# Substitutions at a nanobody interface with a DUF2188 domain-containing protein

The target was a DUF2188 domain-containing protein from Alphaproteobacteria.

Target sequence: MDGSPTKSRYYVVYDDGAWMIQCDGENSEPYMYRNDAFRDAVALAHLDGRNGRLADVIVQSEDDLFRPGWDSTRDSYPPPLVPEH

Starting nanobody, numbered sequentially along the chain: QVQLQESGGGLVMTGGSLRLSCAVSGRTDSVHILAWFRQAPGKEREFVSGMIVKASFTYSADSVKDRFTISRDKTKNTVYLQMNSLKPEDTAVYYCAASVRQSADDLEDPDRYDYWGQGTQVTVSS

Modelled complex:
């Protein structure tokens, strides 16, 4: 922690029938589609990364495991869009 | 189909405070992002502060980050900009803007925003 960059981490999670973004203990309002939550989370993380911070987005997959979705140090903005159901 | 109307501008002394309001009407359920921009004479319109409505997270330009706060009253469909510790360089016309679409443009880019208010003048005297 000391001497390391602060990292902003946004989680895209499914809870109670909806998707939401979680960051630093705060939850977004619900999204109907994961891709919409993901795009907003990446937009926030991208802005955080431009201000000299490390930022990423972690996404809950259909197996309920959390996987890297976007990272300010290796991924471009905007992220590729994925088809919706 | 979204209408934005700013209010609360005026003349204020250096070091003072002012709160701007933006009333949002029309198809308010379609609004994705609400933001404040400003434009000083002879300068380009620049981003001040914004909010992704569904995320309820806010973001601000570095120049105002510790002095200006964006907030929203969801029940009144109103977004606010609280401006503290005002400086003469904050003098500008302040615009409320709304995005109703997903976009590849950065959140600070005016081209991201689909609807604009008419603006309210803020003048900070020395």
């Amino acid at each position: 922690m000391d001497g390391s960059p602060t990292k902003s981490r946004y989680y895209v999670v499914y809870d109670d029938g909806a998707w939401m973004i979680q960051c630093d203990g705060e939850n977004s309002e619900p999204y109907m589609y994961r891709n919409d939550a993901f795009r907003d989370a990446v937009a926030l993380a991208h802005l955080d990364g431009r201000n000299g911070r490390l930022a990423d987005v972690i996404v809950q997959s259909e197996d309920d495991l959390f996987r890297p979705g976007w990272d300010s140090t290796r991924d471009s903005y905007p992220p590729p869009l994925v088809p919706e159901h | 189909q979204v209408q934005l109307q700013e209010s609360g501008g005026g003349l204020v002394m250096t070091g003072g405070s002012l709160r701007l309001s933006c009333a949002v009407s029309g198809r308010t359920d379609s609004v994705h992002i609400l933001a404040w921009f400003r434009q000083a004479p002879g300068k380009e319109r620049e981003f001040v502060s914004g909010m992704i409505v569904k995320a309820s997270f806010t973001y601000s330009a570095d120049s105002v980050k510790d002095r200006f706060t964006i907030s929203r009253d969801k029940t009144k469909n109103t977004v606010y900009l609280q401006m503290n510790s005002l400086k003469p360089e904050d003098t500008a016309v302040y615009y409320c803007a709304a995005s109703v679409r997903q976009s590849a443009d950065d959140l600070e880019d005016p081209d991201r925003y689909d609807y604009w208010g008419q603006g309210t003048q803020v003048t900070v005297s020395s």

All structures and binding effects described here were predicted by computation, and none was measured.

## The CDR loops along the target's helix and neighbouring loop

The first variant carried alanine in place of Ser56 in CDR2 and isoleucine in place of Leu107 in CDR3. It ranked worse than the starting nanobody, which remained the working design. Ser56 had only grazed the target's Glu29, while Leu107 had rested against Ala43 in a target helix. The variant could not be placed reliably on the target, and the loss could not be assigned to either substitution.

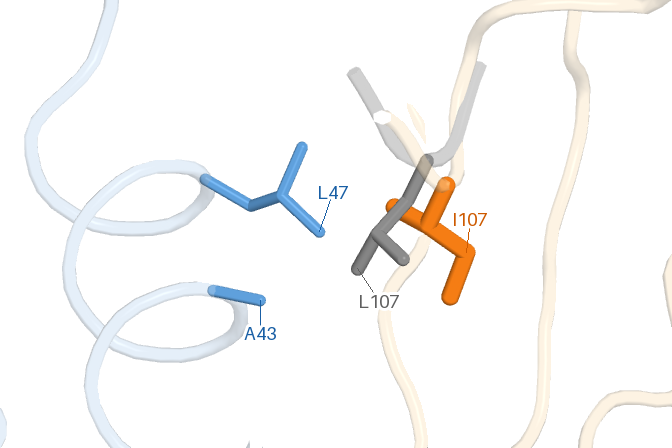
Isoleucine in place of Leu107 is shown near the target's Ala43 and Leu47, with the old side chain in gray, the new one in orange and target residues in blue. In every panel, a dashed line is a polar contact in that particular model; only those that persist from model to model count as bonds in the text.

With tyrosine in place of Lys54 in CDR2 and tryptophan in place of Glu108 in CDR3, predicted affinity fell. Lys54 had lain against the target's Tyr31 and shared a backbone hydrogen bond with its Glu29. Glu108 had contacted the target's Leu47 and formed a salt bridge with its Arg50. Tryptophan cannot form that bridge, which may have contributed, but the modelled complex was too uncertain to tell.

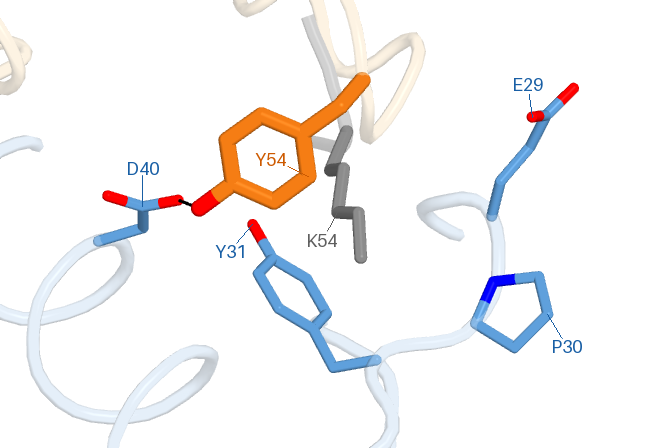
Tyrosine in place of Lys54 is shown with the target's Glu29, Pro30, Tyr31 and Asp40.

Lysine in place of His32 in CDR1, together with glutamine in place of Ala55 in CDR2, ranked far worse. His32 had been hydrogen-bonded to the target's Asp40, and Ala55 had lightly touched the target's Ile21, Asn27, Ser28, Tyr31 and Leu44. Such enclosed surroundings may have left little room for glutamine, although no dependable structure emerged to show a clash.

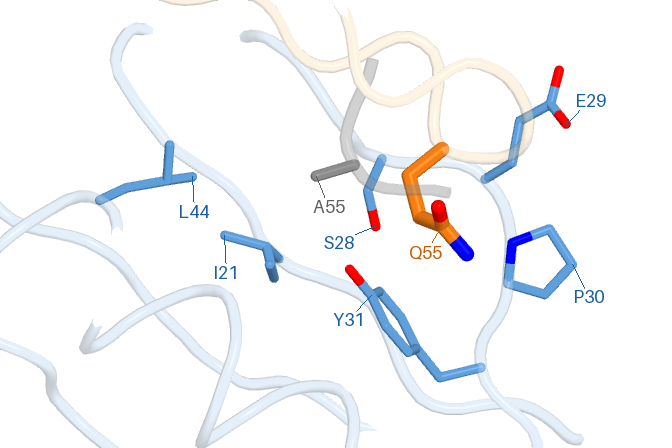
Glutamine in place of Ala55 is shown among the target's Ile21, Ser28, Glu29, Pro30, Tyr31 and Leu44.

Arginine in place of Gln102 in CDR3 left predicted binding essentially unchanged and was not kept. Glutamine had leaned on the target's Arg39. Arginine preserved that contact and added salt bridges to the target's Asp36 and Asp40, but also brought its positive charge close to that of Arg39. Elsewhere, the binder's Ala55 and Phe57 gained packing against the target's loop, while Lys54 lost its backbone bond to it. These gains and losses may have cancelled.

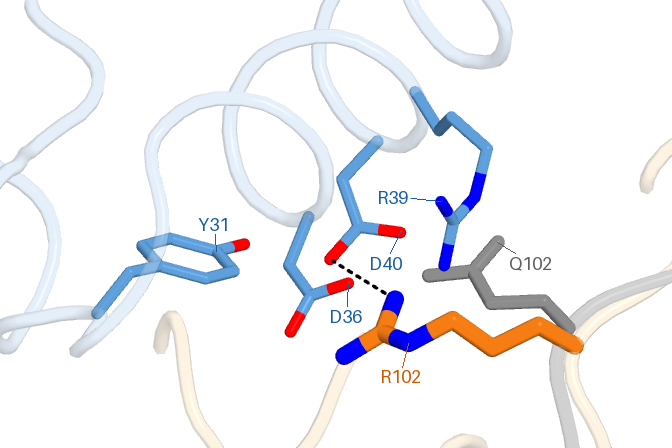
Arginine in place of Gln102 is shown with the target's Tyr31, Asp36, Arg39 and Asp40.

When proline in place of Ala55 accompanied arginine in place of Gln102, predicted affinity fell sharply, and no convincing binding arrangement was found. Because the arginine alone had been neutral, proline was the likely cause. Its ring restricts the backbone and removes the amide hydrogen, either of which could matter where CDR2 approached the target's Tyr31.

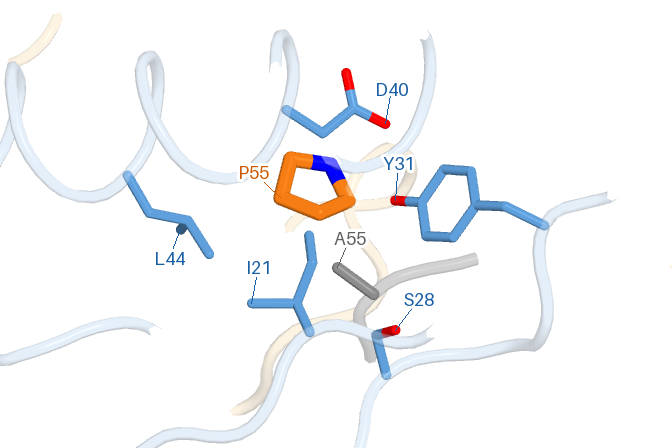
Proline in place of Ala55 is shown with the target's Ile21, Ser28, Tyr31, Asp40 and Leu44.

Lysine in place of His32, now on its own, was predicted to bind worse. Lysine might seem a natural partner for the target's Asp40, yet the variant had no well-defined position on the target. The geometry of the histidine's hydrogen bond may have suited this site better than a long, charged side chain. The loss was smaller than when glutamine had also occupied position 55, suggesting that the glutamine had done additional harm.

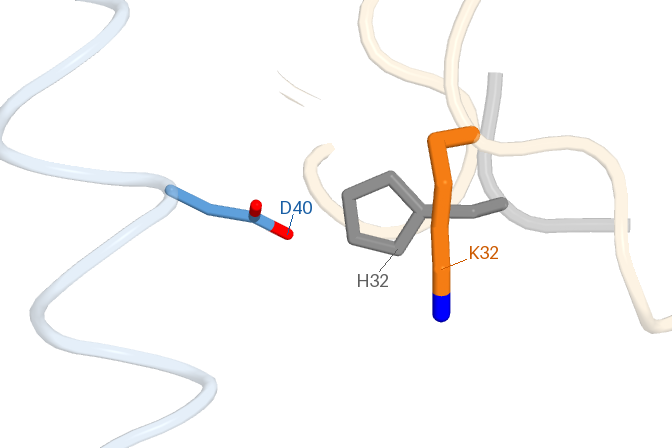
Lysine in place of His32 is shown beside the target's Asp40.

The next variant combined proline in place of Ala55 with phenylalanine in place of Leu107, and ranked far worse. Its contacts could not be established. The result agreed with the earlier proline variant, leaving open whether an aromatic ring could replace leucine against the target's Ala43.

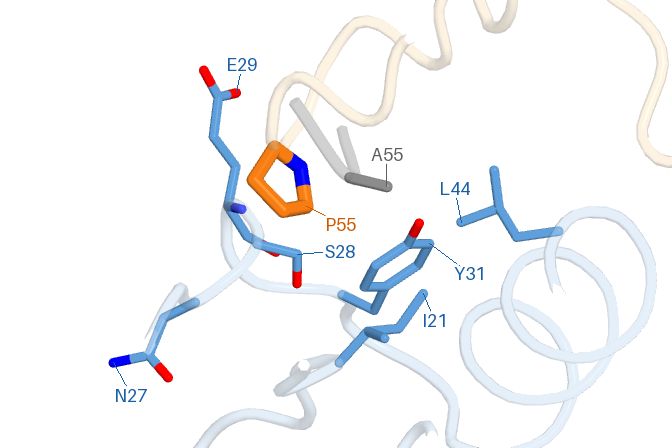
Proline in place of Ala55 is shown with the variant laid onto the earlier design's pose, near the target's Ile21, Asn27, Ser28, Glu29, Tyr31 and Leu44.

## Contacts along the target's helical face

Asparagine in place of His32, paired with arginine in place of Gln102, ranked about level with the working design and was not adopted. Asn32 made no persistent contact to replace the hydrogen bond to the target's Asp40, and Arg102 only skimmed the target's Arg39 and Asp40. The binder's Asp105 gained packing against the target's Tyr77, while Ala104 and Leu107 lost their contacts with the target's Pro78 and Ala43. The histidine's bond thus appeared dispensable, at least in this combination.

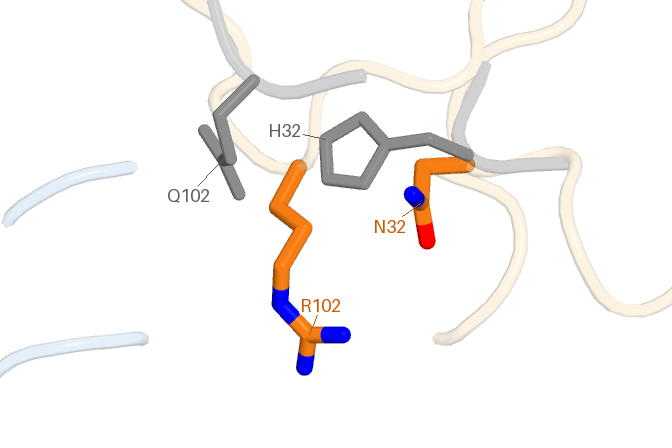
Arginine in place of Gln102 and asparagine in place of His32 are shown with the old binder laid onto the new pose and no target residue near enough to draw.

Predicted binding also held steady with proline in place of Ala104 and tyrosine in place of Glu108, both in CDR3. Proline met the target's Pro78 as alanine had. Tyrosine kept the contact with the target's Leu47 and lay against its Arg50, so packing may have compensated for the missing salt bridge. Neither substitution was carried forward.

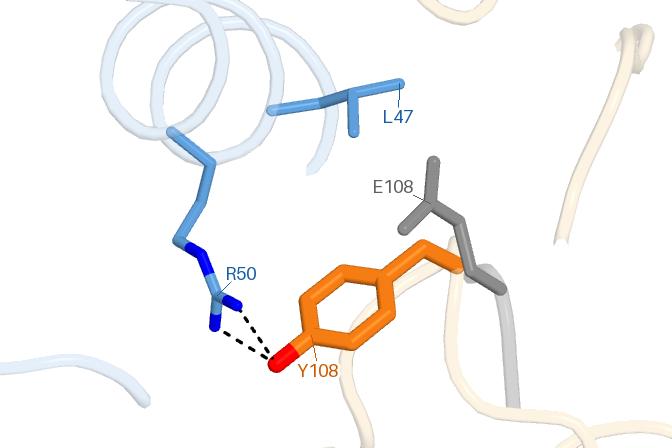
Tyrosine in place of Glu108 is shown with the target's Leu47 and Arg50.

Tryptophan in place of Ile52 in CDR2 greatly reduced predicted binding. Isoleucine had fitted against Asp40 and Leu44, a turn apart on the target's helix. The variant yielded no trustworthy complex, but a plausible inference was that this site required a particular shape, which the broad indole ring lacked.

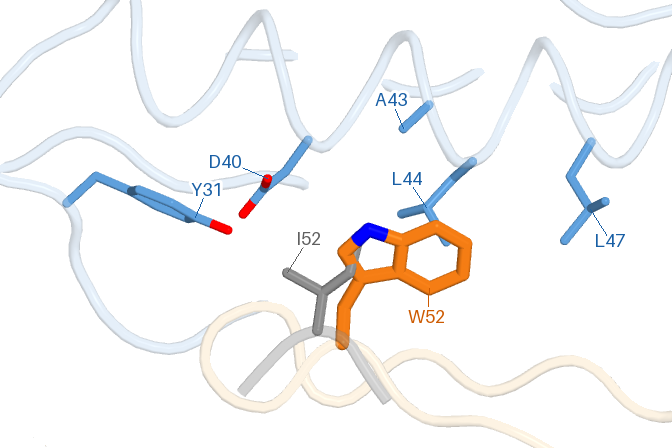
Tryptophan in place of Ile52 is shown with the target's Tyr31, Asp40, Ala43, Leu44 and Leu47.

With glycine in place of Asp105 and isoleucine in place of Leu107, both in CDR3, predicted affinity rose. Aspartate had scarcely reached the target's Tyr77, whereas glycine hydrogen-bonded to it through the backbone. Residue 107 shifted its packing from the target's Ala43 to Leu47. The binder's Tyr59 gained a hydrogen bond to the target's Asn51, Gln102 exchanged packing on the target's Arg39 for a backbone hydrogen bond, and Ala104 left the target's Pro78. Glycine's flexibility may have let the loop settle differently, though its effect was not isolated. This variant became the working design.

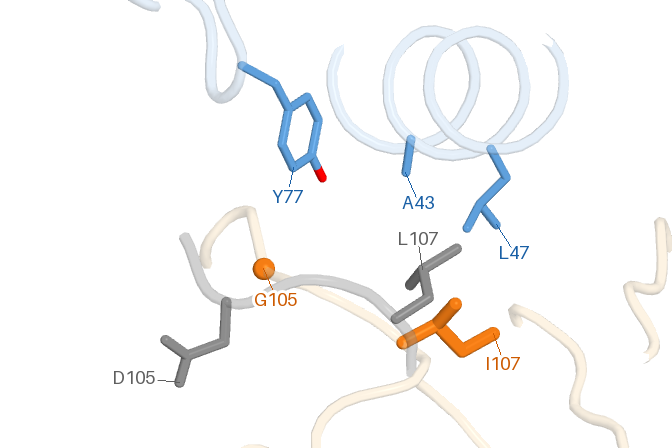
Isoleucine in place of Leu107 and glycine in place of Asp105 are shown with the target's Ala43, Leu47 and Tyr77.

Asparagine in place of the new Gly105 ranked worse, so glycine stayed. The backbone bond to the target's Tyr77 gave way to a faint contact, and the binder's Ala55 and Gln102 lost backbone bonds to the target's Tyr31 and Arg39. Contacts gained by the binder's Tyr59, Ala104 and Asp106 evidently did not compensate. As aspartate had also made little contact here, the favored loop conformation may have depended on having no side chain at this position.

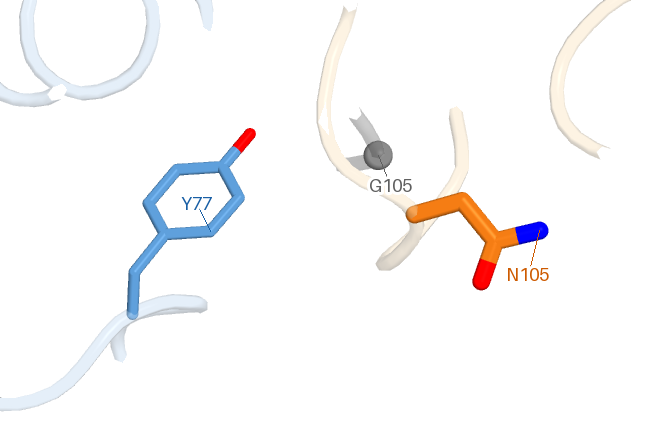
Asparagine in place of Gly105 is shown beside the target's Tyr77.

## The CDR2 surface and the CDR3 patch near the target's Leu47

Leucine in place of Ile52 was predicted to bind far worse. The packing against the target's Asp40 and Leu44 could not be compared, because the variant's placement was unreliable. Leucine matches isoleucine in size and hydrophobicity but branches one carbon farther from the backbone. Together with the tryptophan result, this suggested that the site selected for shape as well as nonpolar character.

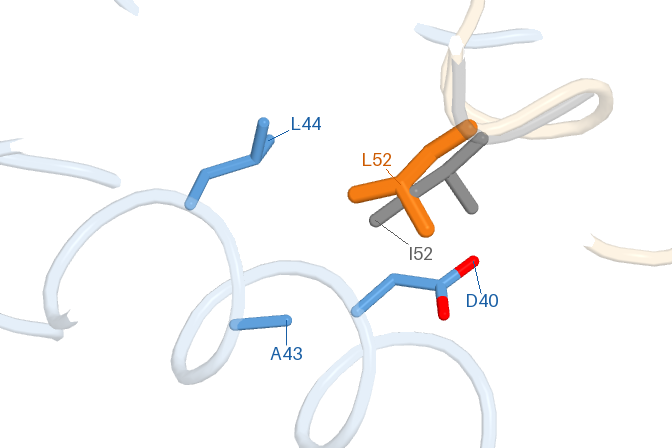
Leucine in place of Ile52 is shown with the target's Asp40, Ala43 and Leu44.

The combination of proline in place of Ala55 and aspartate in place of Glu108 lowered predicted affinity steeply and gave no credible complex. In the working design, the backbone of Ala55 had bonded to the target's Tyr31, and Glu108 had paired with the target's Arg50. Proline could have disturbed the former, and the shorter aspartate might have weakened the latter. The two were not separated, but every variant with Pro55 had ranked far worse.

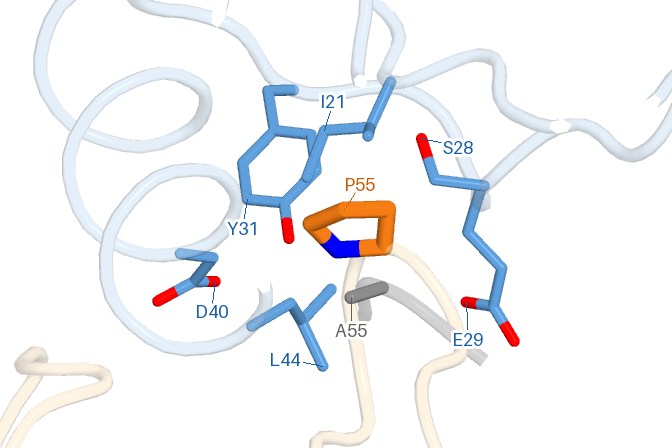
Proline in place of Ala55 is shown with the variant laid onto the earlier design's pose, among the target's Ile21, Ser28, Glu29, Tyr31, Asp40 and Leu44.

Serine in place of Ala55 and threonine in place of Ser56 greatly improved predicted binding, and both entered the working design. Serine, still small, preserved the backbone bond to the target's Tyr31. Threonine, with its extra methyl group, packed against the target's Glu29, which Ser56 had only brushed. The binder's Tyr59 lost its hydrogen bond to the target's Asn51. These modest changes did not explain so large a gain, and neither substitution could be credited alone.

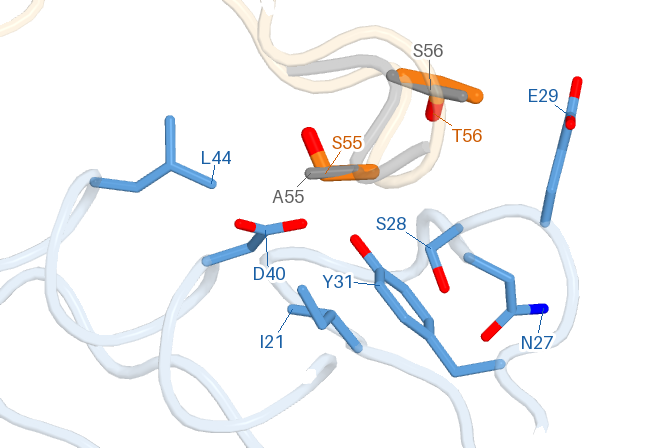
Serine in place of Ala55 and threonine in place of Ser56 are shown with the target's Ile21, Asn27, Ser28, Glu29, Tyr31, Asp40 and Leu44.

Methionine in place of Ile107 ranked better and was retained. Like isoleucine, it lay against the target's Leu47. Elsewhere, the binder's His32 gained packing against the target's Asp40, and Thr56 lost its packing against the target's Glu29. The flexible, unbranched side chain may have adapted better to the hydrophobic helix surface, although the contacts alone did not establish this.

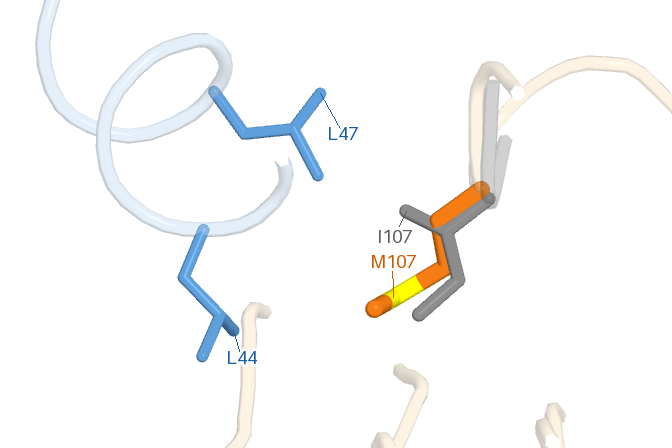
Methionine in place of Ile107 is shown with the target's Leu44 and Leu47.

## The interface as a whole

The best design carried Ser55, Thr56, Gly105 and Met107. It ranked far better than the starting nanobody, and its interface was predicted with confidence.

Final sequence: QVQLQESGGGLVMTGGSLRLSCAVSGRTDSVHILAWFRQAPGKEREFVSGMIVKSTFTYSADSVKDRFTISRDKTKNTVYLQMNSLKPEDTAVYYCAASVRQSAGDMEDPDRYDYWGQGTQVTVSS

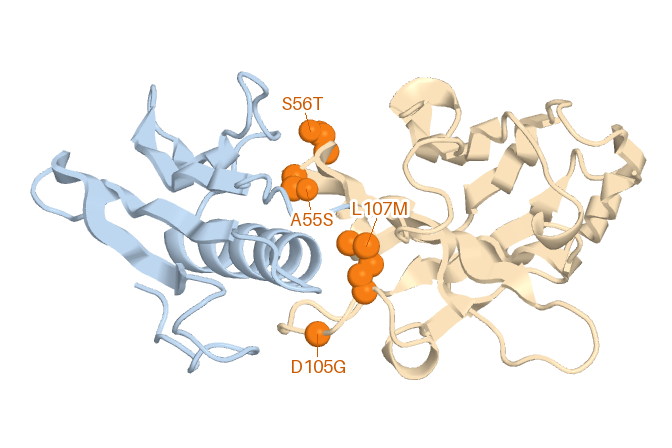
The whole final complex is shown with the target in pale blue, the binder in pale orange and the side chains that differ from the start as orange spheres.

The predictions favored a binder whose CDR2 fitted closely against the target's helix and adjacent loop. Isoleucine was preferred at position 52, against the target's Asp40 and Leu44, and a small serine at 55 paired with threonine at 56 did best beside the target's Tyr31 and Glu29. Lys54 bonded to that loop's backbone, and His32 in CDR1 engaged the target's Asp40. The binder's aromatic Phe57 and Tyr59 supplied further packing, and its framework residues Asp62 and Lys74 formed salt bridges with the target's Arg53 and Glu29, although these positions were never varied.

In CDR3, the predictions favored glycine at 105 for a backbone bond to the target's Tyr77, and methionine at 107 against its Leu47. Acidic side chains at 106 and 108 paired with the target's Arg50, though tyrosine at 108 was tolerated alongside proline at 104. Arginine at 102 brought no predicted benefit. Leucine or tryptophan at 52, lysine at 32, and proline or probably glutamine at 55 were expected to hurt, as was the pairing of tyrosine at 54 with tryptophan at 108.